# Side-chain swaps in a nanobody against polyhydroxyalkanoic acid synthase

The target was polyhydroxyalkanoic acid synthase from Alphaproteobacteria, possibly a single domain of it.

Target sequence: MAETIKVDIPHKLGRPGARQRIDEGFAKLRQDMLGGMVKFEDTWTGDHLDFRARVMGQTVTGRLDILEEHVHVEVDLPMFLASIAEKLKGRLRKEGQVLLEKK

Starting nanobody, numbered sequentially along the chain: EVQLQASGGGLVQAGGSLRLSCAASRSLSDLLIMGWYRQAPGKQRELVASILVTGRTRYPDSVKGRFAISRDNAENTVYLQMNSLKPEDTAVYYCNTIGFDFRAFWGQGTQVTVSS

Predicted starting complex, target first:
């Protein structure tokens, strides 16, 4: 059974500012993750993002909503990653906090 | 900040074997996924093996049954055992990792040449 991790990340950037930071973070992920060897798909609908990535034979899907003071993130983990879900959730929260930190 | 050092490439006859090594500058338990890619001249880089921090492995059909990835946590090293090598396995092989901070790091390539 797959597991979905859910994280809420506070921010003070406003919706457009948070959107820009998230776009920059995803662009950096594509660039860092194998020089184009990652098939990454994302679709914005307003302040809602759906994404899918295939990395090293693993399929990861998720979604993200930008709210005025929070970004809500859900990531669907394949079953073989379920045993490290809490570690992944903690790291996602930490990296997201860094990404959305006001300068 | 993960540095990866790949080694073990060389010239081998078809049907032969080679074992590649990828030494990491930090504990393998801090790395989410490690993998091996290869790139032949004029071709796109392709994944040939991956291993999760959990130990689970995956391979594309082109090498399944012939290649085996493994890890040695005491040596902070990941290995690629390549058996029944074919001339089409000739390529530069690269190891790669993604940490739990979602940053990716690449090693230098090591040349594998399989002669008929």
């Amino acid at each position: 059974m797959a597991e979905t991790i859910k994280v809420d990340i506070p921010h003070k950037l406003g919706r457009p500012g948070a959107r820009q930071r998230i776009d920059e973070g995803f662009a950096k992920l594509r660039q860092d993750m194998l020089g184009g060897m990652v098939k990454f798909e994302d679709t914005w609908t307003g302040d809602h993002l759906d994404f899918r990535a295939r990395v090293m034979g693993q399929t990861v899907t998720g979604r993200l909503d930008i709210l005025e003071e929070h970004v809500h993130v859900e990531v669907d983990l394949p079953m073989f990653l379920a045993s490290i879900a809490e570690k992944l959730k903690g790291r996602l929260r930490k990296e997201g906090q860094v990404l959305l930190e006001k300068k | 900040e993960v540095q990866l050092q790949a080694s073990g490439g060389g010239l081998v006859q078809a049907g032969g074997s080679l074992r590649l090594s990828c030494a990491a500058s930090r504990s393998l338990s801090d790395l989410l996924i490690m993998g091996w890619y290869r790139q032949a001249p004029g071709k796109q880089r392709e994944l040939v093996a991956s291993i999760l921090v959990t130990g689970r492995t995956r391979y594309p059909d082109s090498v399944k049954g012939r290649f085996a990835i493994s890890r040695d946590n005491a040596e902070n090293t990941v290995y690629l055992q390549m058996n029944s090598l074919k001339p089409e396995d000739t390529a530069v092989y690269y190891c790669n990792t993604i940490g739990f901070d979602f940053r990716a790091f690449w090693g230098q390539g090591t040349q594998v040449t399989v002669s008929s």

Every structure and outcome here was computed, and none was measured.

## 1. Gly35Met

Gly35Met, in CDR1, weakened predicted binding. The parent's glycine had only grazed target Met56, and the mutant could not be placed reliably on the target. A long side chain may have crowded a spot where there had been none, so Gly35 stayed.

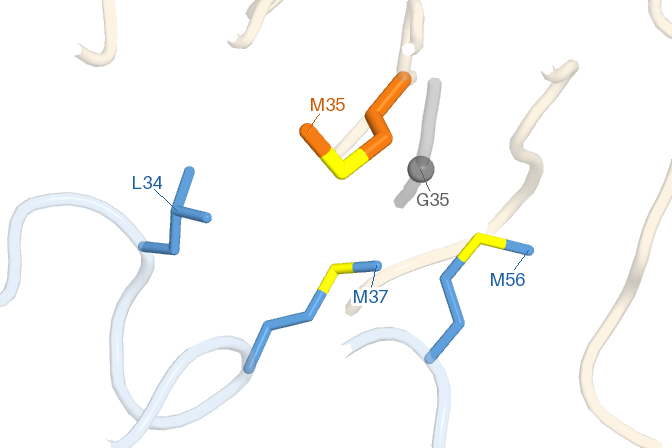
Gly35Met beside target Leu34, Met37 and Met56, with the old side chain in gray, the new one in orange and target residues in blue. Each close-up shows one of several predicted models, with close polar atoms joined by dashes; the description keeps to bonds found in a majority of the models.

## 2. Ile33Pro

Predicted binding was weaker with Ile33Pro in CDR1. Isoleucine had rested against target Met56, a natural hydrophobic pairing, whereas the mutant had no dependable docking position. Proline may have shortened that contact or distorted the backbone, and the swap was dropped.

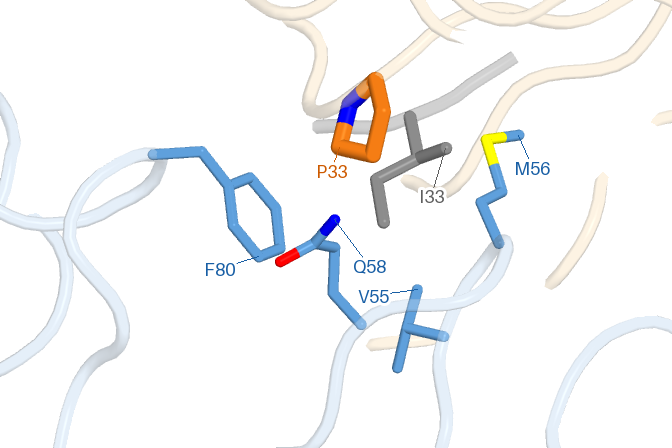
Ile33Pro near target Val55, Met56, Gln58 and Phe80.

## 3. Phe102Val

The CDR3 swap Phe102Val left predicted binding about the same. The ring had lain against target Glu95, while valine touched target Leu29 instead, and binder Leu32 lost touch with target Leu88. Gains and losses may have roughly cancelled. The parent was retained.

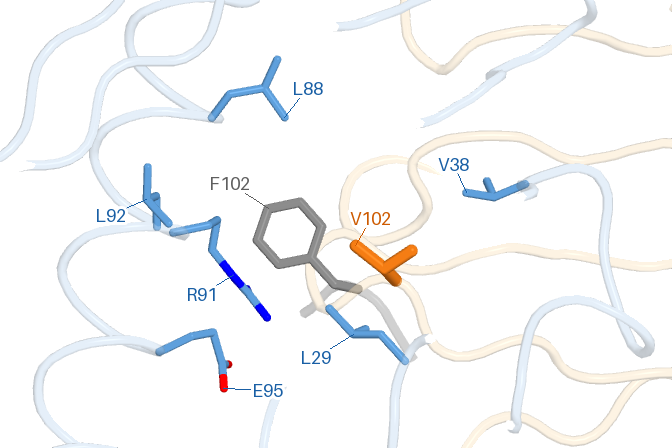
Phe102Val among target Leu29, Val38, Leu88, Arg91, Leu92 and Glu95.

## 4. Ser29Asn and Ser50Phe

Combining Ser29Asn in CDR1 with Ser50Phe in CDR2 gave weaker predicted binding. Binder Ser29 had brushed target Lys87, and binder Ser50 had brushed target Met56. The mutant's placement was uncertain. A bulky ring beside Met56 could have caused crowding, but the two effects could not be separated, and neither swap was kept.

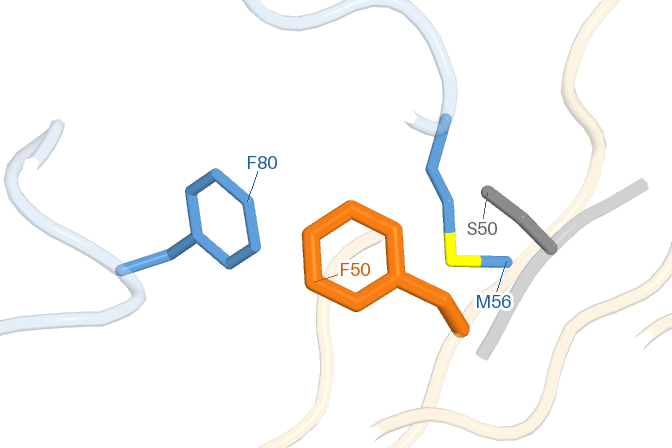
Ser50Phe with target Met56 and Phe80.

## 5. Gly35Leu

With Gly35Leu in CDR1, predicted binding fell below the parent's. Glycine's faint contact with target Met56 gave way to a complex that could not be modelled reliably. Like methionine, leucine probably brought too much hydrophobic bulk to this spot, and it was discarded.

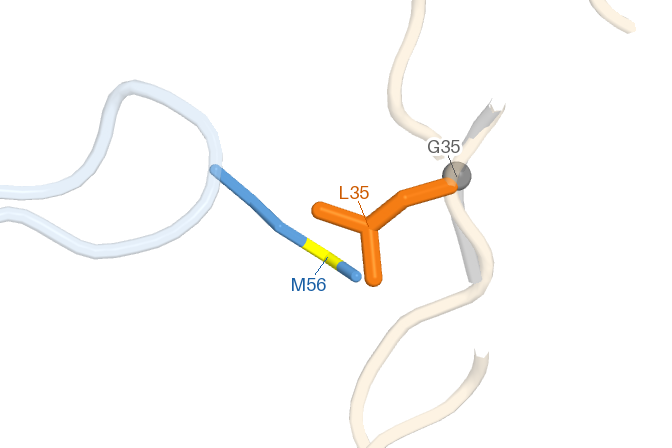
Gly35Leu near target Met56, with the mutant laid onto the parent's pose.

## 6. Asp101Gly

Asp101Gly, in CDR3, made predicted binding much stronger. The aspartate had sat close to target Glu95, putting two negative charges together. Glycine removed that likely repulsion and formed a backbone hydrogen bond to the same glutamate.

CDR1 also engaged more closely: the backbone of binder Asp30 hydrogen-bonded to target Arg91, and binder Leu32 met target Lys87 and Arg91. Binder Phe100 gave up target Lys87 and Leu88. Relieving one charge conflict seemed to have let both loops resettle along the helix. This mutant became the parent.

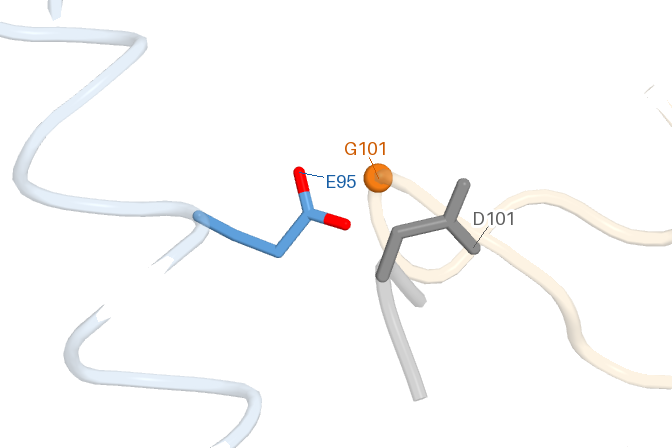
Asp101Gly beside target Glu95, with the old binder laid onto the new pose.

## 7. Ile98Pro and Ala104Ser

Two CDR3 swaps together, Ile98Pro and Ala104Ser, strengthened predicted binding. Proline kept isoleucine's contacts with target Val55 and Met56, and serine sat more closely against target Asp32 than alanine had. Binder Ser50 gained contact with target Met56, and binder Arg58 with target Gln58, while binder Phe102 left target Arg91.

Proline may have stiffened the loop, and serine is a reasonable polar neighbour for an aspartate, but neither could be credited alone. Both were carried forward.

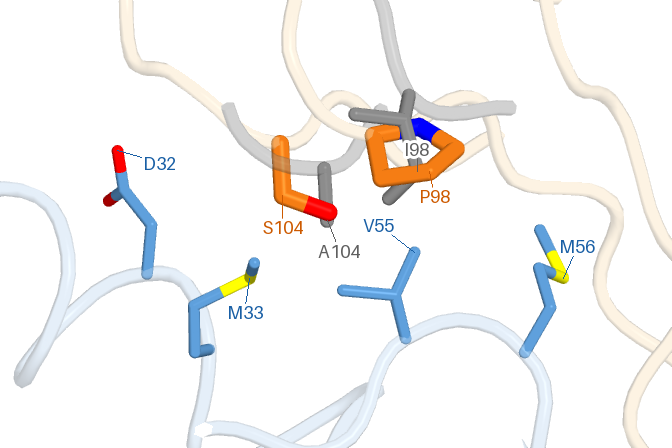
Ile98Pro and Ala104Ser with target Asp32, Met33, Val55 and Met56.

## 8. Gly35Asn

Gly35Asn in CDR1 made no appreciable difference to predicted binding. Like glycine, asparagine only skimmed target Met56. Binder Ser50 moved from that methionine to target Phe80, and binder Arg56 hydrogen-bonded to the backbone of target Met79. Binder Tyr37 lost target Met56, and binder Pro98 lost target Val55.

A compact polar side chain thus seemed tolerable where methionine and leucine had not been, although those were tried on an earlier parent. Glycine remained.

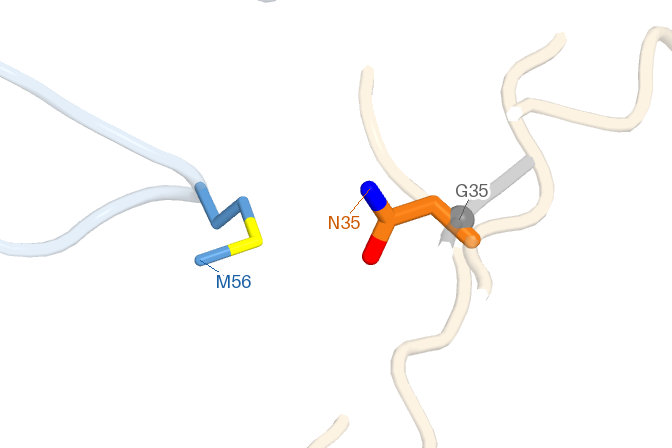
Gly35Asn next to target Met56.

## 9. Ile33Phe and Gly101Ala

Predicted binding was much weaker when Ile33Phe in CDR1 was paired with Gly101Ala in CDR3. Isoleucine had touched target Met56 and Leu81, whereas the ring reached Val55, Met56, Ile84 and Leu88. Alanine, like glycine in this comparison, made only marginal contact with target Glu95.

Binder Trp106 gained target Leu34, but binder Tyr37 lost target Met56, and binder Phe102 lost target Leu92 and Glu95. The ring might have displaced its neighbours, or alanine might have restricted the loop. The cause stayed unresolved, and both swaps were dropped.

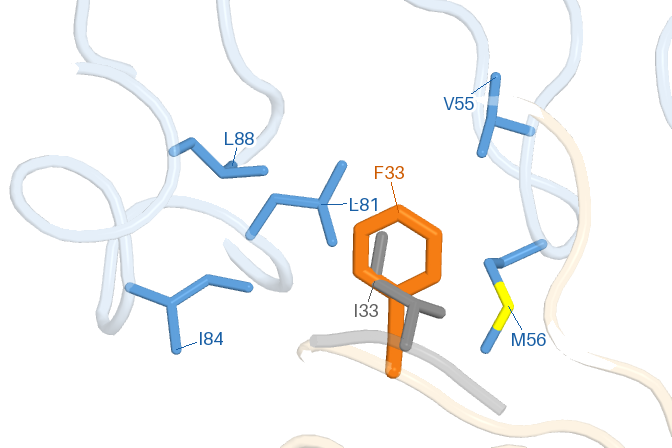
Ile33Phe among target Val55, Met56, Leu81, Ile84 and Leu88.

## 10. Thr54Asn

The CDR2 swap Thr54Asn yielded stronger predicted binding. Threonine had simply leaned on target Ile84. Asparagine preserved that contact and added hydrogen bonds to both the backbone and the side chain of target Ser83, probably because its amide reaches farther than threonine's hydroxyl.

Nearby, binder Leu52 gained contact with target Leu81, and binder Val53 with target Ile84, suggesting a loop seated more snugly on the helix. The mutant took over as parent.

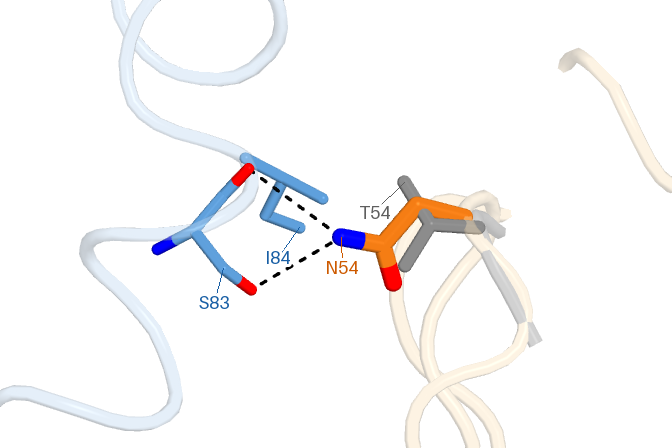
Thr54Asn with target Ser83 and Ile84.

## 11. Arg56Ser and Pro98Arg

Arg56Ser in CDR2, made together with Pro98Arg in CDR3, sharply weakened predicted binding. In the parent, Arg56 had lain against target Ser83, and Pro98 against target Val55 and Met56. No trustworthy arrangement emerged for the mutant. A long, charged side chain on that hydrophobic patch was a plausible cause, though this pair alone could not establish it. The parent stood.

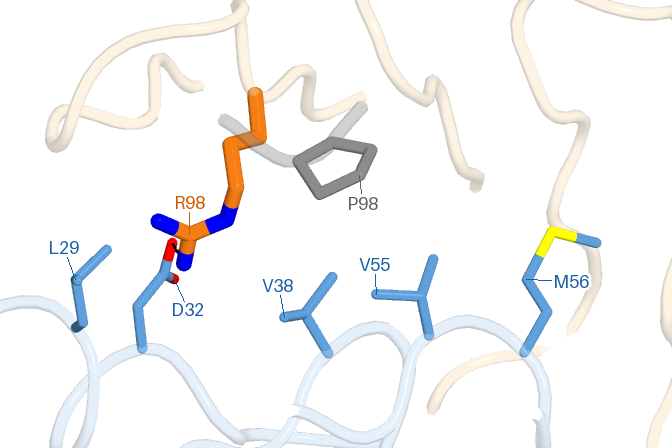
Pro98Arg near target Leu29, Asp32, Val38, Val55 and Met56.

## 12. Arg56Met

Predicted binding was essentially unchanged by Arg56Met in CDR2. Arginine had touched target Ser83, while methionine settled against target Phe80, and binder Phe102 lost target Leu99. The positive charge appeared dispensable, but the hydrophobic replacement offered no net gain and was not adopted.

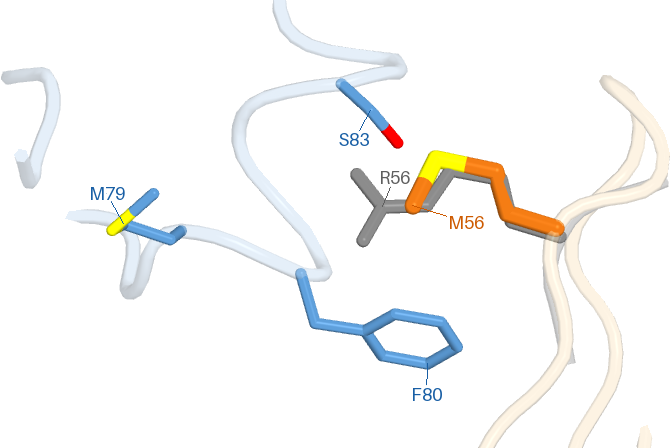
Arg56Met beside target Met79, Phe80 and Ser83.

## 13. Arg56Asn

Arg56Asn in CDR2 left predicted binding level with the parent's. Asparagine turned arginine's contact with target Ser83 into a hydrogen bond, which may have done little more than replace a bond to water. With charged, hydrophobic and polar side chains faring alike, this position looked permissive. Arginine was kept.

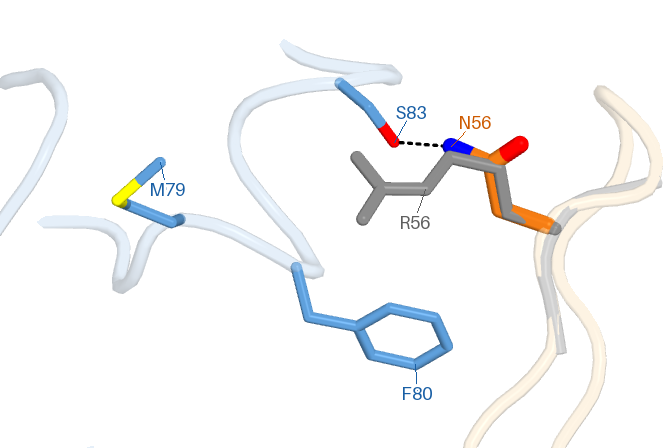
Arg56Asn beside target Met79, Phe80 and Ser83.

## 14. Leu52Tyr

The mutant carrying Leu52Tyr in CDR2 had far weaker predicted binding. Leucine had nestled among target Phe80, Leu81 and Ile84, and with tyrosine the nanobody found no convincing position. The larger, rigid ring probably did not fit this hydrophobic cluster, so leucine stayed.

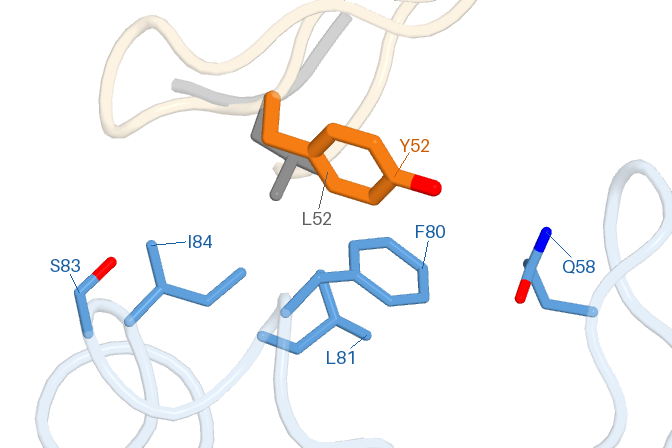
Leu52Tyr among target Gln58, Phe80, Leu81, Ser83 and Ile84.

## 15. Pro98Lys

Pro98Lys, alone in CDR3, left predicted binding much weaker. Proline had covered target Val55 and Met56, and the lysine mutant could not be docked with any certainty. Since isoleucine had made the same contacts as proline, the likely problem was a long, charged side chain on a nonpolar surface. That reading also fitted the earlier mutant containing Pro98Arg. Proline was retained.

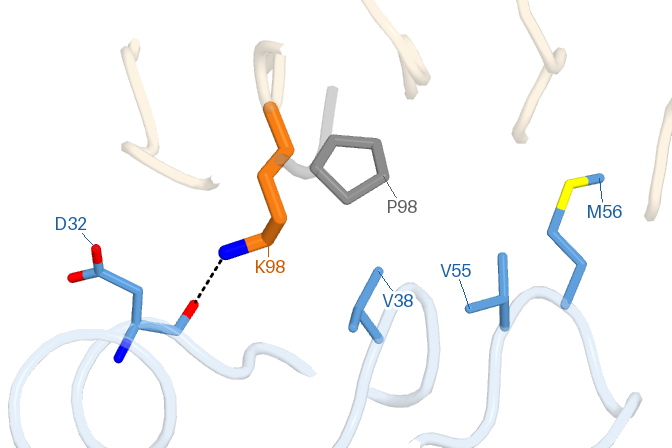
Pro98Lys near target Asp32, Val38, Val55 and Met56.

## 16. Ser50Asp

Ser50Asp in CDR2 resulted in weaker predicted binding. Serine had touched target Met56, and aspartate touched both Met56 and Phe80, but burying a carboxylate between nonpolar side chains was probably costly.

Although binder Phe102 gained target Leu29, binder Asn96 lost target Met56, binder Pro98 lost target Val55, and binder Ser104 lost its backbone hydrogen bond to target Asp32. The swap was set aside.

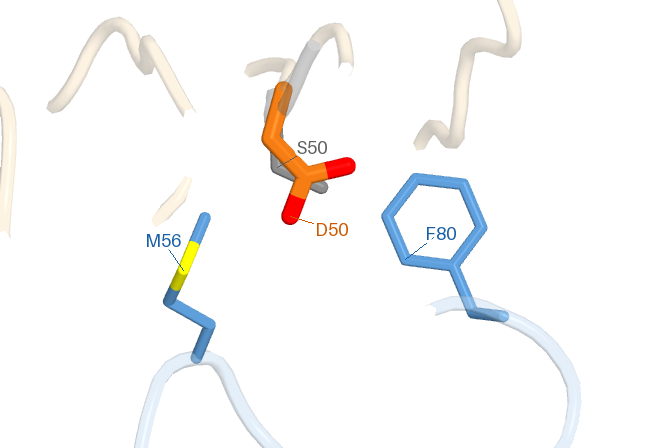
Ser50Asp with target Met56 and Phe80.

## 17. Ser104Gly

Predicted binding weakened with Ser104Gly in CDR3. Serine had made a backbone hydrogen bond to target Asp32, whereas glycine held no lasting contact. Binder Tyr37, Asn96 and Trp106 picked up target Leu34, but binder Ser50 and Asn96 lost target Met56, and binder Phe100 lost target Arg91.

Glycine can make the same backbone bond in principle, so its extra flexibility may have let the loop drift. Serine remained in the parent.

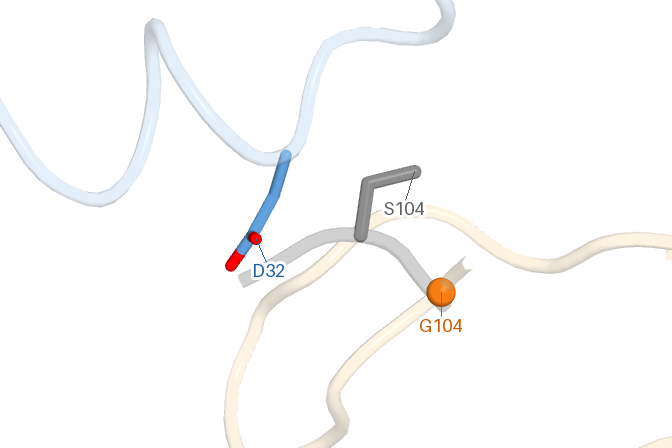
Ser104Gly near target Asp32.

## 18. Ser50Thr

Ser50Thr in CDR2 neither strengthened nor weakened predicted binding noticeably. Threonine kept serine's contact with target Met56 and added target Phe80. Meanwhile binder Leu52, Arg58 and Phe102 lost target Leu81, Gln58 and Leu92, respectively. Threonine reached the same residues as aspartate had, which suggested that charge had been aspartate's difficulty. The parent was unchanged.

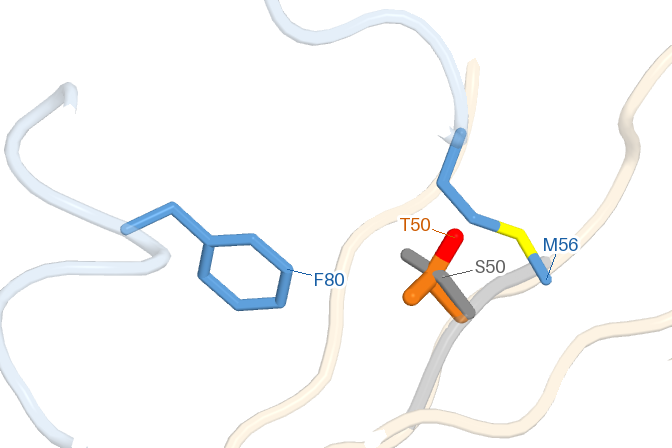
Ser50Thr with target Met56 and Phe80.

## 19. Leu52Phe

Leu52Phe in CDR2 made predicted binding far weaker. Leucine's fit against target Phe80, Leu81 and Ile84 was replaced by an unreliable model of the complex. Phenylalanine lacks tyrosine's hydroxyl yet fared similarly, pointing to the ring's size or shape as the obstacle. The swap was discarded.

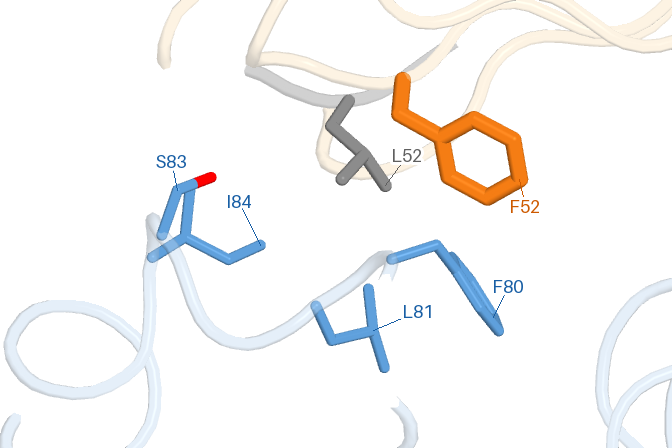
Leu52Phe among target Phe80, Leu81, Ser83 and Ile84.

## The resulting design and what the target wants

The best design carried Thr54Asn, Ile98Pro, Asp101Gly and Ala104Ser. Its predicted binding was much stronger than that of the starting nanobody, and its interface was modelled with confidence.

Final sequence: EVQLQASGGGLVQAGGSLRLSCAASRSLSDLLIMGWYRQAPGKQRELVASILVNGRTRYPDSVKGRFAISRDNAENTVYLQMNSLKPEDTAVYYCNTPGFGFRSFWGQGTQVTVSS

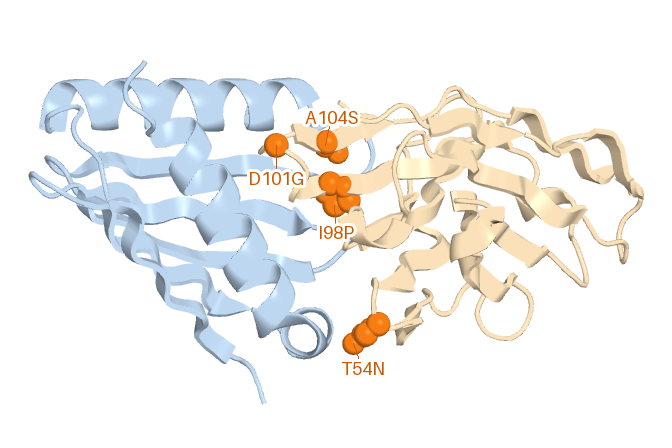
The whole final complex, with the target in pale blue, the binder in pale orange and side chains that differ from the start as orange spheres.

Target Met56 formed a hub, surrounded by binder Ile33, Tyr37, Leu47, Ser50, Asn96 and Pro98. Here the predictions favored compact, uncharged side chains: glycine or asparagine at binder position 35, serine or threonine at 50, isoleucine at 33, and a nonpolar residue such as proline at 98.

On the target helix bearing Phe80, Leu81 and Ile84, they favored leucine at binder position 52 and an asparagine at 54 to hydrogen-bond with target Ser83. Binder position 56 accepted varied chemistry. Farther along, binder Asp30, Leu32 and Phe100 gathered around target Arg91.

Near the target's acidic residues, the predictions favored glycine at binder position 101 and serine at 104, whose backbones bonded to target Glu95 and Asp32, respectively. Binder Arg103 added a salt bridge to that aspartate. Binder Phe102 lay against target Leu92, Glu95, Gly96 and Leu99, though valine had done about as well in the starting design.

The predictions disfavored a negative charge facing target Glu95, charges at binder positions 50 and 98, large hydrophobic side chains at 35, aromatic rings at 52, proline at 33 and glycine at 104. Overall, they favored removing charge conflict and adding well-placed hydrogen bonds over adding bulk.